The target was a bacterial acylphosphatase, a small enzyme that hydrolyzes acyl phosphates. Its binding site ran along an exposed strand edge and the helix beside it. All structures and binding outcomes here came from computation, not measurement.

The target sequence: MTATWQIVVHGLVQGVGFRAACVVEARRIGLAGWVRNRRDGTVEAIAHGEAEQLLALCEWMRQGPPGAQVSSCDVDRTWVAELPLKGFEQRASI

The starting minibinder, 91 residues long: MLIRFRFRDRRRGQLLRLRFYYPGRGGSSREREISAEDLLAMALLIKMAGVDFSEDSPYFRRLLRIFLRYDSSPGARRRFVRRLRRIIRSR

A model of the two together, with the target as the first chain:
């Protein structure tokens, strides 16, 4: 059974290559979705796939790439109607 | 109904906040039903954070209560408890 999770990480997470690394990791896991920076200084991912895949991405994002310092992580089963979701990509910051 | 968990990862000092919609009375058409698989994934996140996740913990009891609102069929409690016990024992 697939699901869509919103994962938001806080801390020293922008300007450290988080988005690029997240795209690589999400594609390796096999998730669809996207990642972006937000004006509040967070990194937000919307990911769609199996629970095991979503858990794996969440655990990676709680660590982040070298240089990241994640102080908190929000996991939300948000309802986002962006269909179809194909592949995993970086989206424009908001 | 909005369900929230909030706990601090003992190993990293990281705050973890989990938020779900449970399709109770008056849920929106956009709400997604919480599945047993989702609840088990959340149990794994709690355990991996190093928080107490024994059968006596409030997190275990809350996950069980949520599951029983999702599945009230005969034997559901025993089946779900068995699955959670596997998570407790996993590395």
């Amino acid at each position: 059974m697939t699901a869509t999770w919103q994962i938001v990480v806080h801390g020293l997470v922008q300007g450290v290559g988080f988005r690029a690394a997240c795209v690589v990791e999400a594609r390796r896991i096999g998730l669809a979705g996207w990642v972006r920076n937000r004006r509040d200084g967070t990194v937000e991912a919307i990911a769609h796939g199996e629970a095991e895949q979503l858990l794996a991405l969440c655990e990676w994002m709680r660590q982040g790439p070298p240089g990241a310092q994640v102080s908190s992580c929000d996991v939300d089963r948000t309802w986002v109607a962006e269909l179809p979701l194909k592949g995993f990509e970086q989206r424009a910051s908001i | 109904m909005l369900i929230r968990f909030r706990f601090r990862d003992r190993r990293r000092g990281q705050l973890l906040r989990l938020r779900f919609y449970y399709p109770g009375r008056g849920g929106s058409s956009r709400e997604r039903e919480i599945s047993a698989e989702d609840l088990l994934a959340m149990a794994l996140l709690i355990k991996m954070a190093g928080v107490d996740f024994s059968e006596d913990s409030p997190y275990f009891r809350r996950l069980l209560r949520i599951f029983l609102r999702y599945d009230s069929s005969p034997g559901a409690r025993r089946r779900f408890v068995r699955r959670l016990r596997r998570i407790i024992r996993s590395r």

The binder's second strand paired with the target's edge, with binder L15, R17 and R19 making backbone hydrogen bonds to target S71, C73, V75 and R77. Its first helix covered target W5 and L55. Each candidate was built from the reference, the best design so far, and substitutions were kept only when they improved on it.

The first candidate combined L16I, I34V, A41N and Y59F. Binder L16 had rested against target R62 and C73, and A41 against target W5; the others made little or no contact. With these applied, predicted binding was greatly reduced. No reliable complex emerged, perhaps because polar asparagine suited the tryptophan surface poorly.

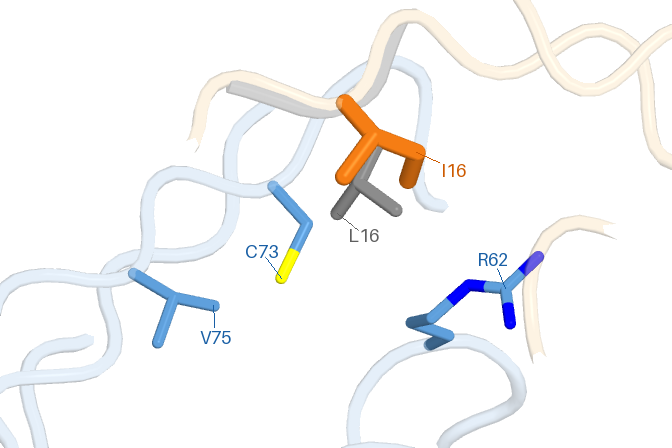
Binder L16I, with the old side chain gray, the new one orange, and target R62, C73 and V75 blue. These views use one predicted model apiece and draw its polar contacts as dashes; the discussion ignores those that don't recur across predictions.

Next came L44V and A49Y in the first helix, where L44 touched target L55 and A49 had no steady partner. Were the binder to take these on, the expected result would be a large loss of binding. Its placement became uncertain. Valine may have fallen short, or tyrosine crowded the helix.

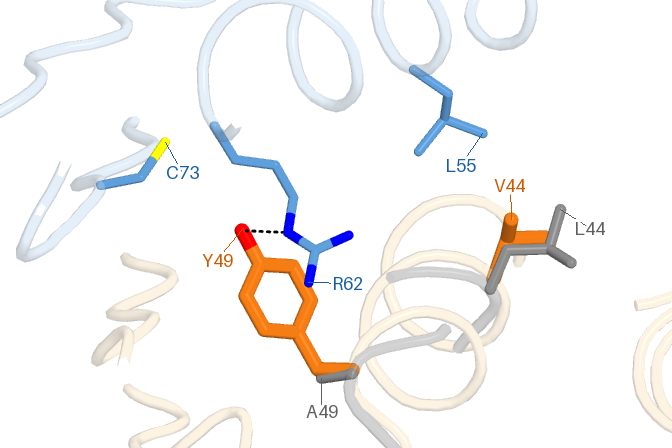
Binder A49Y and L44V near target L55, R62 and C73.

Q14P and L45I changed a glutamine hydrogen-bonded to target R62 and V70 and a leucine lying against target W5 and L55. When both were made, predicted binding went down sharply, leaving no dependable pose. Proline was a plausible cause, since it lacks a backbone NH and disrupts strands.

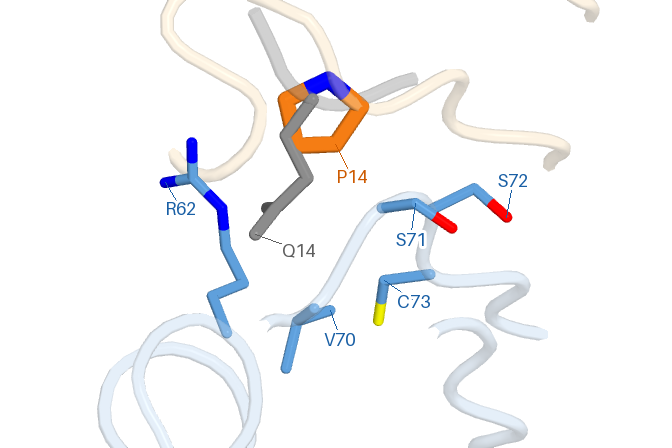
Binder Q14P near target R62, V70 and S71.

R12Q, R32N and E33D all lay in loops. Binder R12 had a salt bridge to target E59 but sat near target R62; binder R32 sat near target R77, and E33 had no steady contact. Bearing these substitutions, the binder was predicted to bind more strongly, and it became the reference. The new side chains only grazed the target, while binder Y21 and P23 gained contacts with target W79. Relief of repulsion between arginines probably helped.

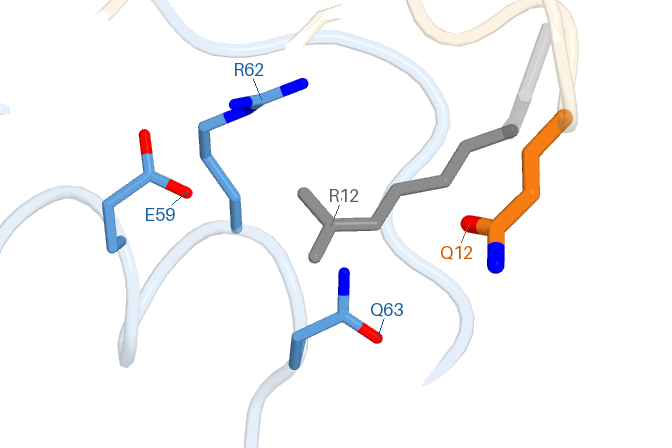
Binder R12Q near target E59, R62 and Q63.

G13Y and Y22V altered the second strand, where G13 brushed target S71 and Y22 lay against target R77 and W79. With these installed, the binder was predicted to be far inferior. No trustworthy complex formed; losing either glycine's flexibility or the ring at 22 could have been responsible.

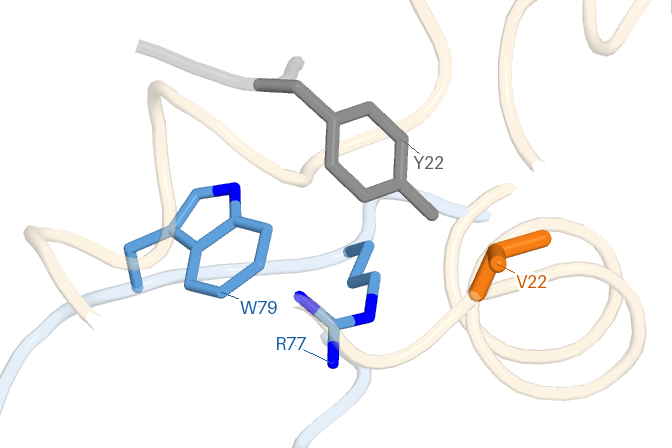
Binder Y22V, overlaid on the reference's pose, near target R77 and W79.

D9L, F20L, Y21I and N32S followed. Binder D9 had a salt bridge to target R62, F20 touched target W5, V75 and R77, and the other two met target W79. With these applied, computed binding was much weaker. The pose was unresolved, possibly because a charge pair and aromatic packing were removed together.

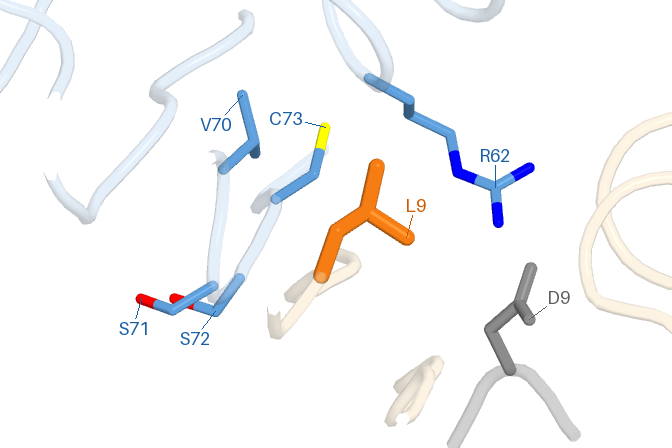
Binder D9L, overlaid on the reference's pose, near target R62, V70 and S71.

Y22L and E31A replaced residues that both touched target W79, with the tyrosine also reaching target R77. The modelled result of taking them on was a loss of binding. Neither replacement held a steady contact, and binder F20 came away from target W5 and V75, suggesting that this region supported neighboring packing.

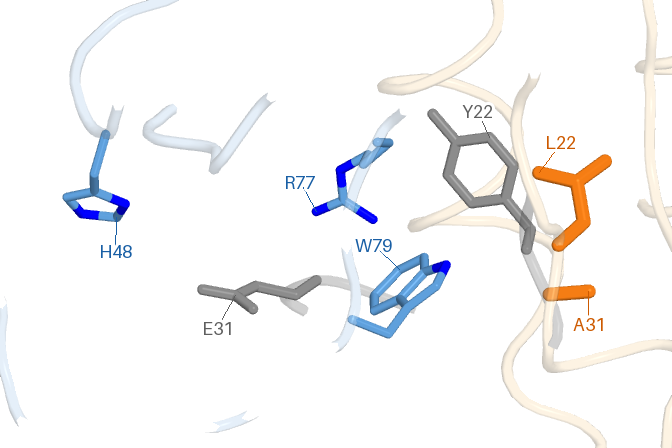
Binder Y22L and E31A near target H48, R77 and W79.

L16I returned, now with R61K. Binder L16 touched target R62 and C73, while R61 lay off the interface. When these were made, predicted binding went up, and both entered the reference. Binder I16 kept only the contact with target R62, so contacts did not explain the gain. Isoleucine's preference for strands may have contributed.

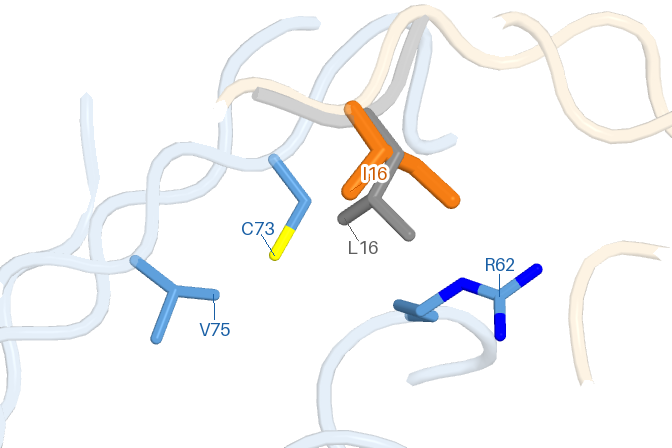
Binder L16I near target R62, C73 and V75.

Another candidate carried G13R, Q14K, L15V and E37Y. The first three sat along the target strand, with Q14 also bonding to target R62; binder E37 grazed target M1. Bearing these, the binder was expected to bind far less strongly. Binder Y37 gained bonds to target M1 and A51, but K14 lost those to target R62, and binder R19 lost its backbone pairing with target R77. Lysine beside arginine was probably unfavorable.

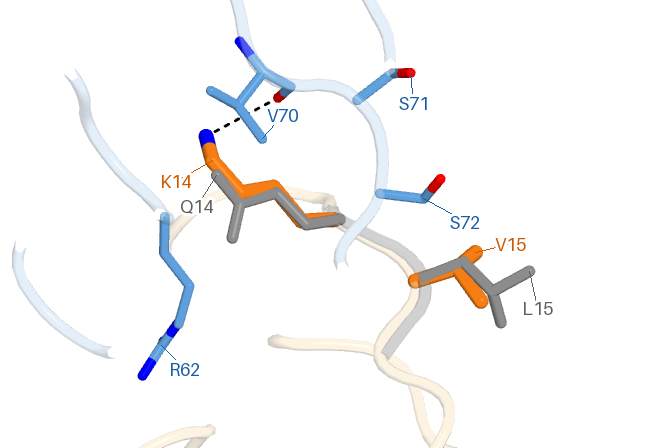
Binder Q14K and L15V near target R62, V70, S71 and S72.

Q12R and I34V changed a glutamine bonded to target Q63 and a loop residue without steady contact. With them installed, the binder was predicted to be roughly equivalent, so the reference stood. Arginine kept the hydrogen bond, perhaps offsetting its closeness to target R62.

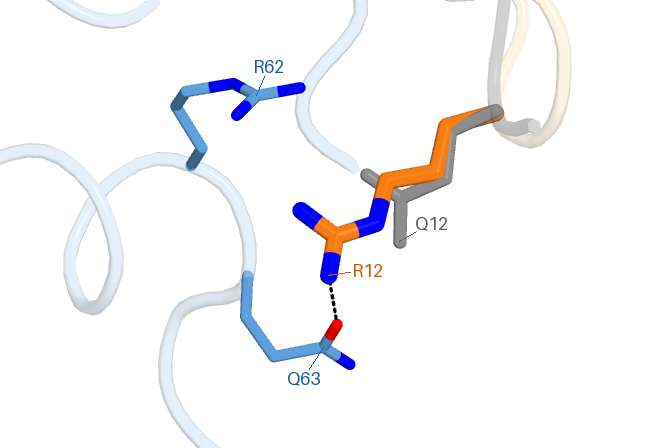
Binder Q12R near target R62 and Q63.

L18W, Y22I, A41I and L45F reshaped the packing surface. Binder L18 had touched target V75, Y22 target R77 and W79, and both helix residues target W5. With these applied, predicted binding fell steeply. Binder W18 reached target W5, but I41, F45 and F20 no longer did, and I22 lost its contacts. The added bulk may have displaced a close fit.

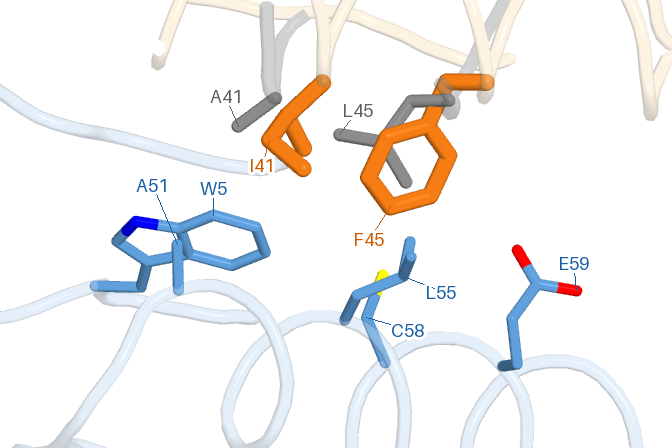
Binder L45F and A41I near target W5, A51, L55 and C58.

Q12R was then paired with M48R, replacing the partners of target Q63 and E59, respectively. Were the binder to adopt both, little change in binding would be expected, and neither was kept. Binder R12 behaved as before, while R48 only skimmed target L55 and E59, forming no salt bridge.

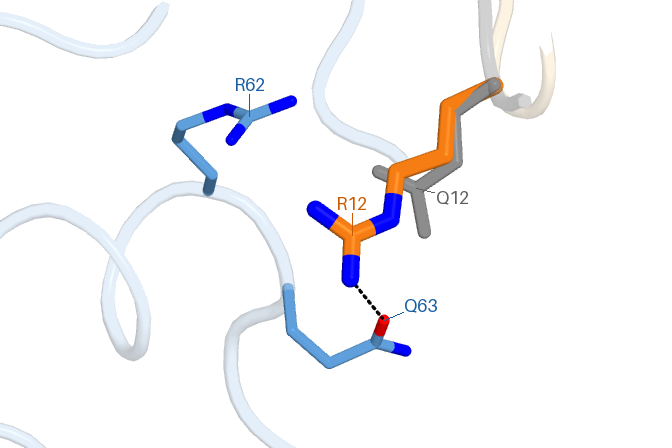
Binder Q12R beside target R62 and Q63.

L18A, F20R, Y22D and A41Y changed residues that together covered target W5, V75, R77 and W79. When these were made, computed binding dropped a long way, with no credible pose. Stripping hydrophobic side chains and introducing charges probably spoiled this patch.

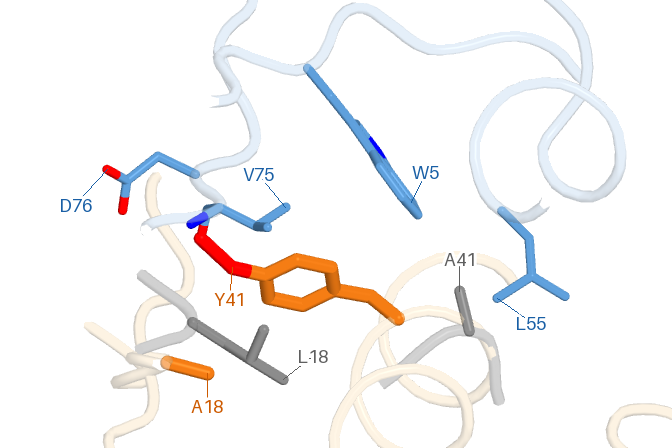
Binder A41Y and L18A near target W5, L55, V75 and D76.

Y21L, Y22W and A41L came next. Both tyrosines had contacted target W79, and the alanine target W5. Bearing these, the binder bound far less strongly in the prediction. Binder L41 added contacts with target A51 and L55, but W22 found no steady partner, and F20 again left target W5 and V75. Larger side chains seemingly fitted less well.

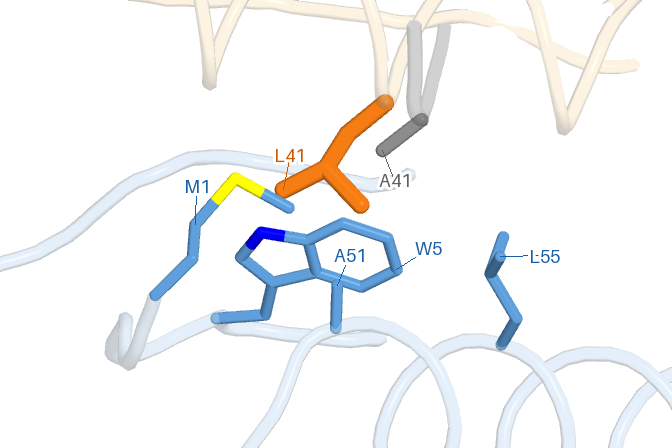
Binder A41L near target M1, W5, A51 and L55.

Q12D, L15Y, R19K and F20Y affected the partner of target Q63, two strand-pairing residues (R19 also bridging to target D76), and the ring against target W5. With these installed, the design was predicted to be much poorer. No reliable pose remained to show why, though an added hydroxyl at 20 might have suited the hydrophobic patch badly.

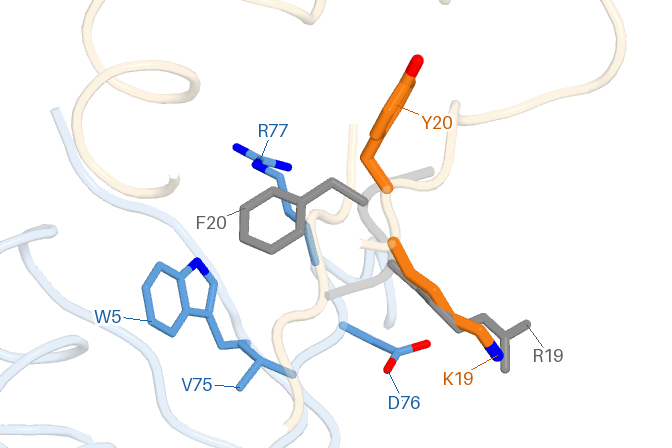
Binder R19K and F20Y, overlaid on the reference's pose, near target W5, V75, D76 and R77.

I34V, M42I, M48R and R69E were tried together. Of the old residues, only M48 steadily touched the target, at E59. With these applied, predicted binding was enhanced, and all four joined the reference. None made firm contact, though binder Q14 and L15 gained packing against target S72, and E31 a backbone hydrogen bond to target R77. Since I34V and M48R had appeared in neutral candidates, M42I or R69E may have helped indirectly, through the fold or overall charge.

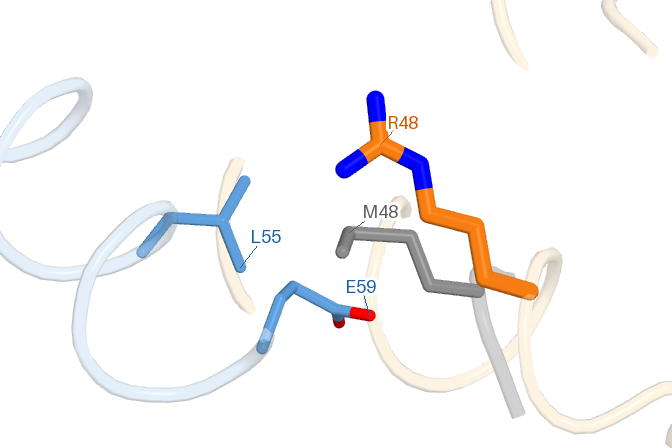
Binder M48R near target L55 and E59.

Q12R and Y22F changed the residues bonding to target Q63 and resting on target R77. The predicted result of adopting them was a loss of binding. Binder R12 merely brushed target Q63, F22 had no steady contact, and E31 lost its bond to target R77. Q12R had seemed tolerated earlier, making the missing tyrosine hydroxyl the likelier cause.

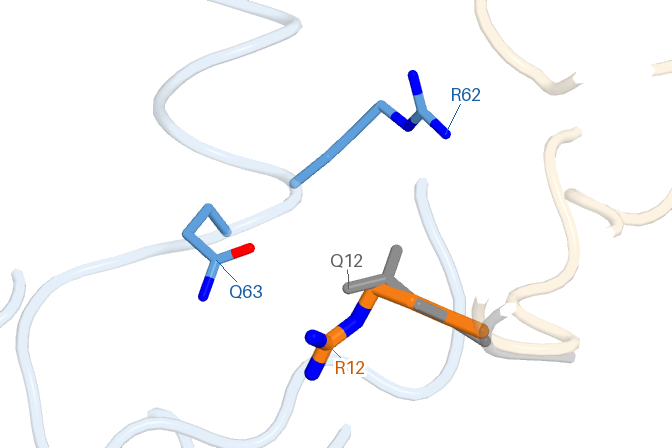
Binder Q12R alongside target R62 and Q63.

The best design carried R12Q, L16I, R32N, E33D, I34V, M42I, M48R, R61K and R69E. It was predicted to bind far better than the start, with a confidently modelled interface.

Its sequence: MLIRFRFRDRRQGQLIRLRFYYPGRGGSSRENDVSAEDLLAIALLIKRAGVDFSEDSPYFKRLLRIFLEYDSSPGARRRFVRRLRRIIRSR

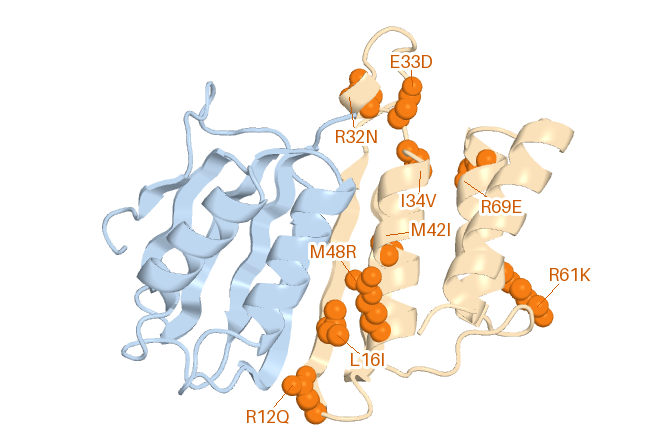
The final complex, with the target pale blue, the binder pale orange, and side chains that differ from the start as orange spheres.

For this target, the predictions favored a binder strand paired along the exposed edge through positions 15, 17 and 19. Complementary charges flanked it: binder R17 and R19 met target D74 and D76, while binder D9 and D38 met target R62 and R77. Glutamines at binder 12 and 14 supplied hydrogen bonds, and isoleucine at 16 lay against target R62. Hydrophobic binder L18, F20, A41, L44 and L45 covered target W5, L55 and V75, with binder Y22 resting on target R77.

The predictions disfavored replacing binder Q14, F20 or Y22, enlarging A41, or putting polar groups into the hydrophobic patch, although substitutions always came in groups, so individual blame remained an inference. Gains came when the central packing was preserved and the changes were conservative or peripheral, including less positive charge near the target's arginines.